# Tuning a minibinder against a Salipiger CYTH domain-containing protein

Target, a CYTH domain-containing protein from Salipiger: MTDNPVEIERKFLVAELPSLDGVDSKKIRQGYVTVPSDSVQVRLRQKGKKFFITVKGKGKMMRSERESEIDAATFDRLWPATGDRCIAKTRWTGLLEDGRTFELDLFDDRDLRLVEVEFQSVEEAEAFVPPAWFGEDVTGNPSYSNNVLASGGVGVA

Starting minibinder, 84 residues: HRSRREVIRILLRIAAERLAKKLRELYRRIRSGEAPPESDPRVRRYVRSAREYYESLVELREEDGGPRRPLERIRRFLERFRGV

Predicted starting complex, target first:
Amino acid sequence: MTDNPVEIERKFLVAELPSLDGVDSKKIRQGYVTVPSDSVQVRLRQKGKKFFITVKGKGKMMRSERESEIDAATFDRLWPATGDRCIAKTRWTGLLEDGRTFELDLFDDRDLRLVEVEFQSVEEAEAFVPPAWFGEDVTGNPSYSNNVLASGGVGVA
Amino acid sequence: HRSRREVIRILLRIAAERLAKKLRELYRRIRSGEAPPESDPRVRRYVRSAREYYESLVELREEDGGPRRPLERIRRFLERFRGV
């Protein structure tokens, strides 16, 4: 029950795709059952072969407590309730040359490629030198959050 | 195609039952000495977070409907930690 470490990440657009041979991938679908004006938000998420339903309300409940795993049949029955408030992407998880883990998101529903890298400290994040295939740094830009993207955000001409 | 109300009813059953189970297990572990007592700051922080999540589930039920029994179980376990 100690404090969780602060999650420190940097996010970039992708200039050129790297080789993805042998890199693990998972399909991700995420949709919102509720609308932004609701005081409590309900979300459905597929991550590979696992499926989840999540409540987000007031307070800062731990993620593992707010997220409940459901089976594929239940997910499929409930998914239509998300309507157009959804995203679909393939997430590739691999290693950079410096040994750091990257997560590369290739969106199925728009022309968008994002890569994320997590760090154990702000100092490591600030010292990080992106490889050449990383593009513009968009860290902290809310336009690239899943919530905004699900609402028809970035990548829509 | 499922309506929003049906999704919320299913969610409440699953999420509330899961939270009630976690609170029951915490209480059991405290009584057995496997976890810190109710007065420990770590336990109080967890219980406060669980109460906030419970309140969100209550709000969903009030707006969209759903079962009362899982929420009542959560309320009873939270009452055992009222000093938080």
């Amino acid at each position: 029950m100690t404090d969780n470490p602060v999650e420190i990440e940097r996010k970039f657009l992708v200039a050129e795709l790297p080789s993805l041979d042998g890199v693990d991938s998972k399909k991700i679908r995420q949709g919102y059952v509720t609308v932004p004006s609701d005081s409590v938000q309900v979300r459905l998420r597929q991550k590979g072969k696992k499926f989840f339903i999540t409540v987000k309300g007031k307070g800062k409940m731990m993620r593992s407590e707010r997220e409940s795993e459901i089976d594929a049949a239940t997910f499929d029955r409930l998914w239509p309730a998300t309507g157009d408030r959804c995203i679909a992407k393939t997430r590739w998880t691999g290693l950079l040359e410096d040994g750091r883990t990257f997560e590369l998101d290739l969106f199925d529903d728009r022309d968008l490629r994002l890569v994320e890298v997590e760090f154990q400290s702000v100092e490591e994040a600030e010292a990080f030198v992106p490889p050449a295939w990383f593009g513009e740094d968009v860290t902290g830009n809310p336009s690239y959050s899943n919530n905004v993207l699900a609402s028809g955000g970035v990548g829509v001409a | 195609h499922r309506s929003r109300r049906e999704v919320i009813r299913i969610l409440l059953r699953i999420a509330a039952e899961r939270l009630a189970k976690k609170l029951r297990e915490l209480y059991r572990r405290i009584r057995s000495g496997e976890a810190p007592p109710e007065s420990d700051p770590r336990v109080r922080r967890y219980v406060r977070s669980a109460r906030e999540y419970y309140e969100s589930l209550v709000e969903l039920r009030e707006e969209d409907g759903g079962p009362r029994r899982p929420l009542e179980r959560i309320r009873r376990f939270l009452e055992r930690f009222r000093g938080v």

The site spans target strands carrying V42, I53, V55 and E65 to S68, a helix bearing L78 and A81, and loops that include V33, D38 and M61. The binder lays its first two helices across this surface. All structures and outcomes here are computed rather than measured, so every binding verdict is a prediction.

Each variant is built on the running best, initially the starting design, and compared with it.

## The target's loops and nearby strands

True or false: would A50F, in binder helix 2, boost predicted affinity?

Result: False; predicted affinity goes down. Binder A50 only grazes target M61, and with phenylalanine there the complex cannot be placed reliably. The ring may need more room than this position offers. The starting design stays.

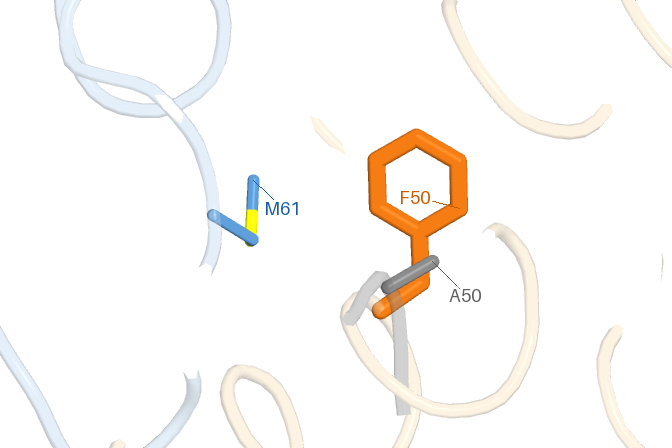
A50F beside target M61, with the old side chain gray, the new one orange and the target blue. Throughout, dashed lines are the polar contacts of just the one model drawn; the description keeps to bonds found in a majority of the models.

How would you rate I8Y, in helix 1: helps, hurts, or neutral?

Result: It hurts predicted binding. Binder I8 rests against target V42, whereas the tyrosine variant has no dependable pose. A longer, polar-tipped ring probably suits this nonpolar contact poorly, and I8 is kept.

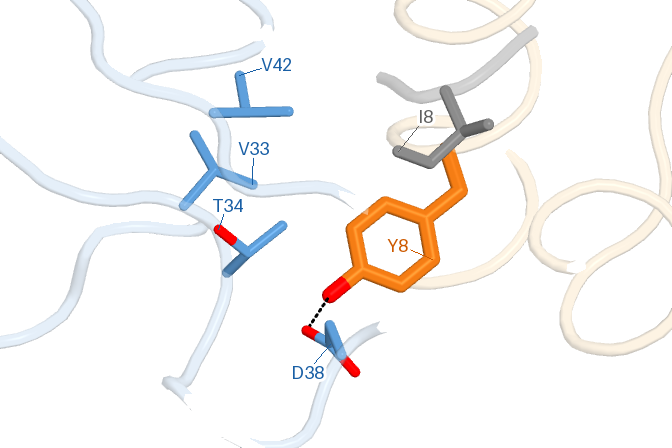
I8Y with target V33, T34, D38 and V42.

Does D64Y, in helix 2, retain, exceed, or fall short of the binding of the running best?

Result: It is predicted to exceed it. Binder D64 has no lasting partner, while Y64 lies against target D38 and hydrogen bonds to it. Replacing a negative charge with a hydrogen bond donor plausibly suits this acidic loop. Elsewhere, binder I14 meets target I53, while binder R45 loses its salt bridge to target D3. D64Y is carried forward.

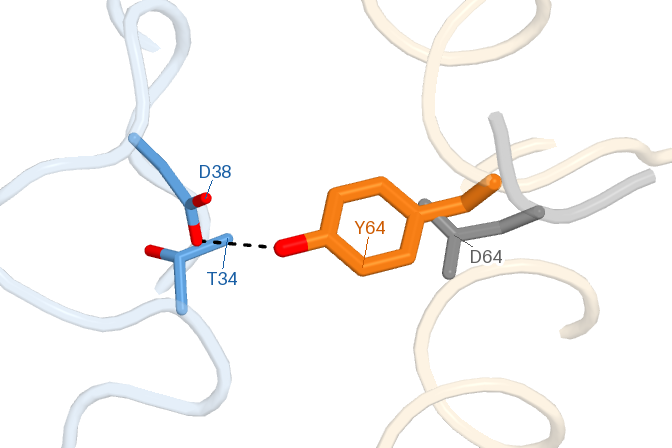
D64Y with target T34 and D38.

In which direction do R4Q in helix 1 and Y46N in helix 2 together push binding?

Result: Sharply downward, in the prediction. Binder R4 forms a salt bridge with target D38 and a hydrogen bond to the backbone of target V33. Binder Y46 touches and hydrogen bonds to target E65. The shorter, neutral replacements yield no reliable pose, perhaps because these links break, but their effects cannot be separated. Both are dropped.

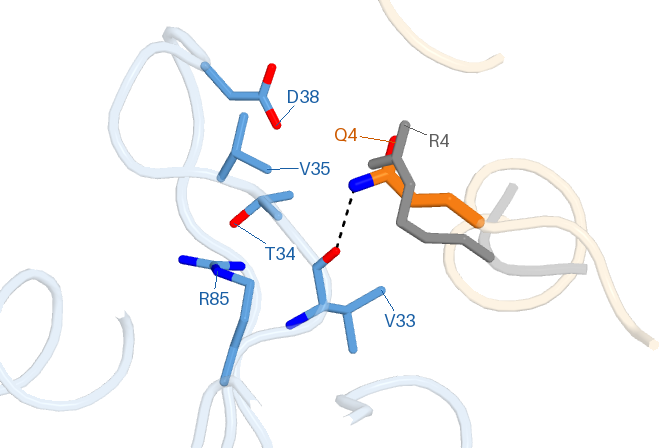
R4Q with target V33, D38 and R85.

## The nonpolar patch between the target's helix and strands

What is your best estimate: does V7I in helix 1, with Y53F in helix 2, strengthen, weaken or preserve binding?

Result: The pair greatly weakens it, by this computed estimate. Binder V7 nestles among target V33, L78 and A81, and binder Y53 lies on target V55, E65 and R66. One mutation adds a carbon and the other removes a hydroxyl, yet no convincing arrangement remains. Either could be responsible, and neither is kept.

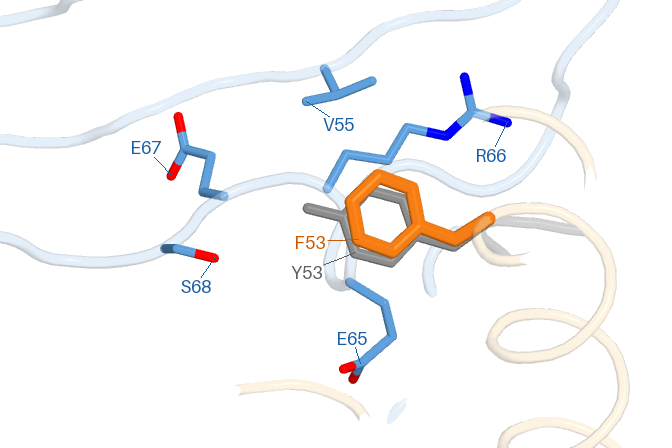
Y53F laid onto the earlier design's pose, with target V55, E65 and R66.

True or false: would V7M alone raise predicted affinity?

Result: False; predicted affinity drops steeply. Valine's fit among target V33, L78 and A81 gives way to an uncertain pose. Methionine is also nonpolar, so its length or shape is the likely problem. V7 stays.

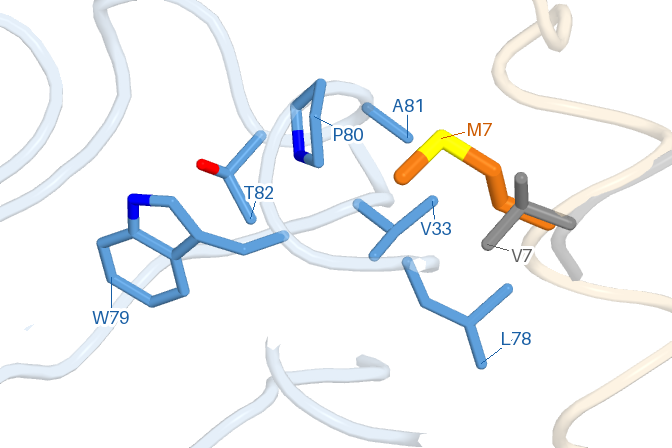
V7M laid onto the earlier design's pose, with target V33, L78 and A81.

Does L11A, in helix 1, help, hurt, or make no difference?

Result: It helps modelled binding. Binder L11 contacts target V42, L44, I53 and L78, and alanine keeps only V42 and I53. However, binder A15 now reaches target V55, and binder R18 hydrogen bonds to the target backbone at S64 and E67. Although some other contacts lapse, the smaller side chain may let the helix settle better along the strands. L11A is carried forward.

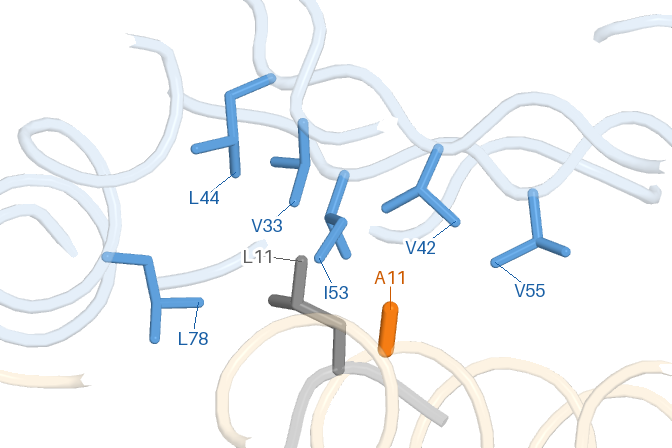
L11A with target V42, L44, I53 and L78.

Does I14L, in helix 1, match, exceed, or fall short of the running best?

Result: Its predicted binding exceeds it. Binder I14 sits against target I53, while leucine only brushes target I53, S68 and I70. Binder I8 gains contact with target V42, and binder R18 loses contact with target S68. These changes do not clearly explain the gain. I14L joins the running best.

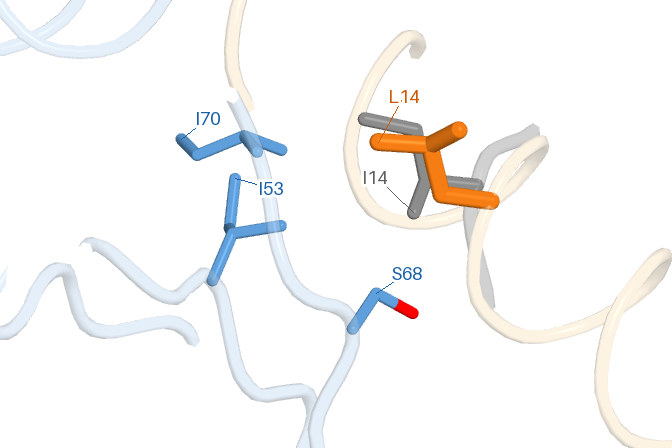
I14L with target I53, S68 and I70.

Which way does V7I, now by itself, push binding?

Result: Far downward, as computed. Isoleucine keeps valine's contacts with target V33 and L78 but loses A81, while binder R2 comes against target R77. Together with V7M, this suggests a snug hollow with little room beyond valine. V7I might also suffice to explain the earlier result with Y53F. V7 stays.

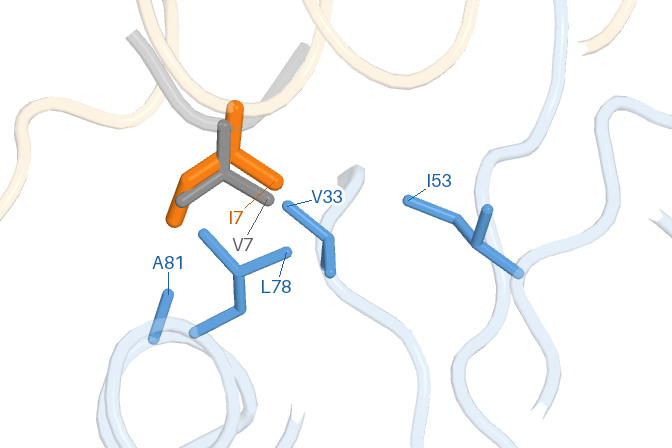
V7I with target V33, I53, L78 and A81.

## The charged rim

By your estimate, does R2K, in the binder's opening loop, strengthen, weaken or preserve binding?

Result: It roughly preserves it, by this prediction. Binder R2 sits near target R77, another positive charge. Lysine leans on target L78 instead but is still positive, which may be why little changes. R2K is not adopted.

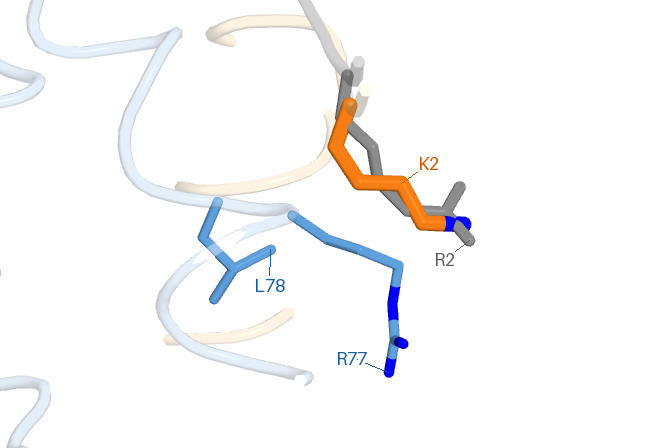
R2K with target R77 and L78.

True or false: would R2L, together with K22E in helix 1, boost predicted affinity?

Result: True, predicted affinity goes up. Binder L2 removes a positive charge near target R77 and lightly touches target R77, L78 and A81. Binder K22 lies against target E65, whereas E22 meets target R66 and forms a salt bridge with it. Both changes plausibly improve the charge match, though neither is tested alone. Both are carried forward.

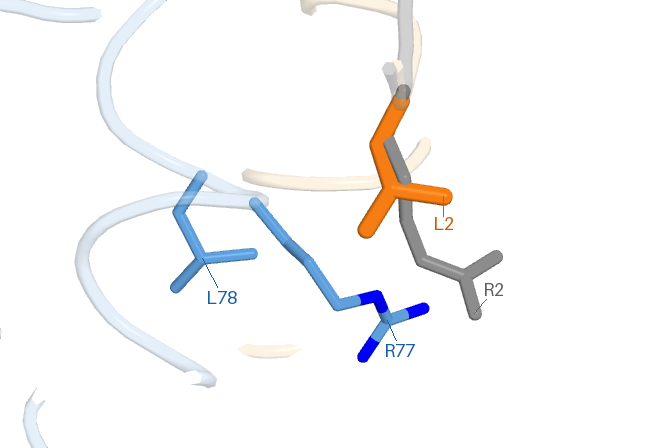
R2L with target R77 and L78.

## The binder's helices over the strands

How do I8L and L14I, both in helix 1, rate together: helpful, harmful, or neutral?

Result: About neutral for predicted binding. Binder L8 keeps target V33 and V42 but loses T34, and binder position 14 trades target S68 for I53. Since L14I reverses an earlier gain, the two effects may offset each other. The running best is unchanged.

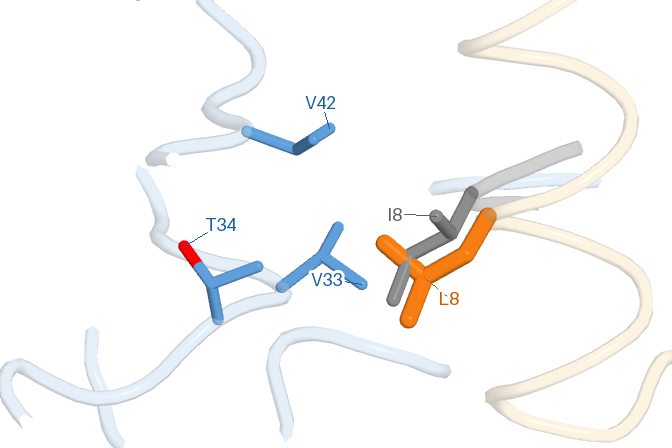
I8L with target V33, T34 and V42.

Does A11W in helix 1, with E52I in helix 2, retain, exceed, or fall short of the binding of the running best?

Result: It is predicted to fall far short. Binder A11 fits against target V42 and I53, while binder E52 merely skims target G59 and M61. The variant has no trustworthy pose. Crowding by tryptophan would agree with the L11A result, but E52I may contribute. Neither is kept.

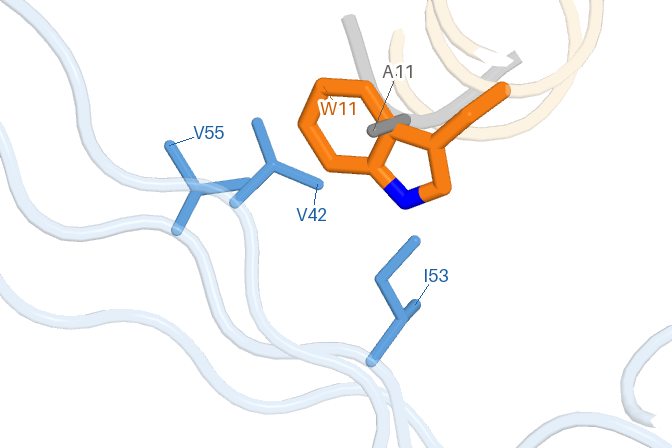
A11W with target V42, I53 and V55.

In which direction does I10L, in helix 1, move binding?

Result: Nowhere much; predicted binding stays put. Leucine turns a glancing touch on target L78 into a fuller one, and binder L2 also settles there, but binder R4 loses its packing against target V33. Either isomer seems acceptable, and I10 remains.

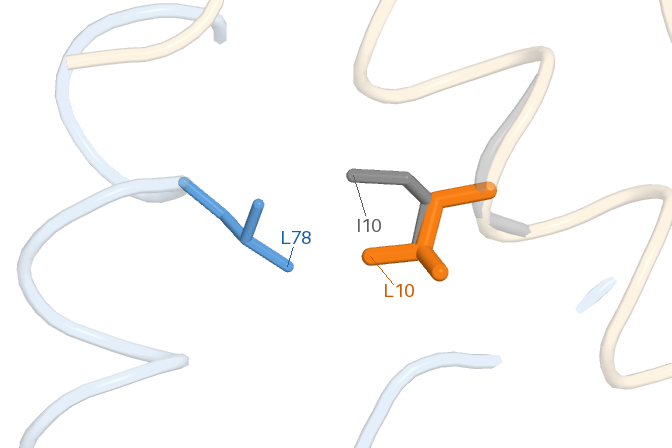
I10L with target L78.

Would you estimate that Y53K, in helix 2, strengthens, weakens or preserves binding?

Result: It greatly weakens it, by this computed estimate. Binder Y53 hydrogen bonds to the target backbone at V55 and R66 and lies against target V55, G57, S64, E65 and R66. Lysine contacts target M62 instead. The pose shifts, and binder R4 and I8 lose contacts around target V33. A flexible, charged chain apparently cannot replace the broad ring and its hydroxyl. Y53 stays.

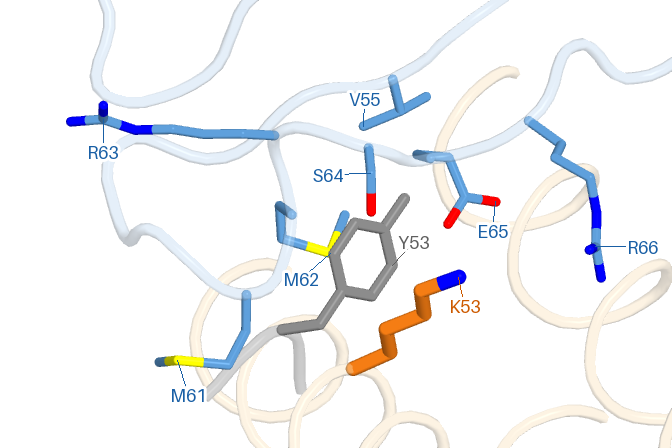
Y53K with target V55, M62, S64, E65 and R66.

## The whole interface

The overall best carries R2L, L11A, I14L, K22E and D64Y, and its predicted binding is far better than that of the start.

Its sequence: HLSRREVIRIALRLAAERLAKELRELYRRIRSGEAPPESDPRVRRYVRSAREYYESLVELREEYGGPRRPLERIRRFLERFRGV

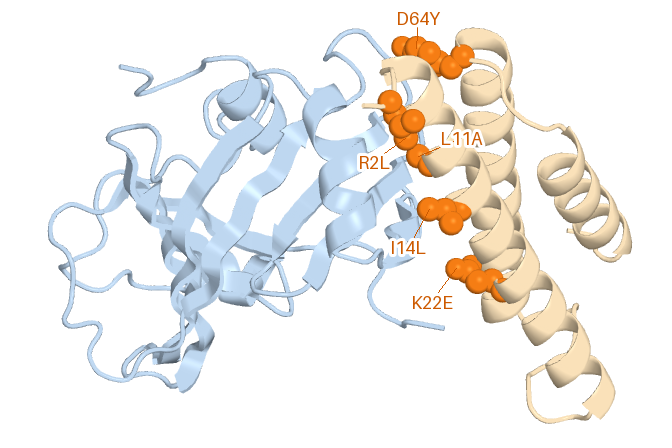
The final complex, with the target pale blue, the binder pale orange and side chains that differ from the start as orange spheres.

On binder helix 1, the predictions favor closely fitted nonpolar side chains: valine at 7 against target V33, L78 and A81, an aliphatic residue at 8 against target V42, and a small alanine at 11 over target V42 and I53. Leucine is favored at binder position 14, while 10 accepts leucine or isoleucine. On helix 2, they favor tyrosine at 53, supplying both packing and backbone hydrogen bonds.

Around the rim, they favor binder Y64 facing target D38, and the pairing of an uncharged binder L2 near target R77 with an acidic binder E22 opposite target R66. Binder R4 and Y46 are worth retaining, although they are only tested together. The predictions argue against enlarging binder V7, putting bulky rings at 8, 50 and probably 11, or replacing Y53 with lysine.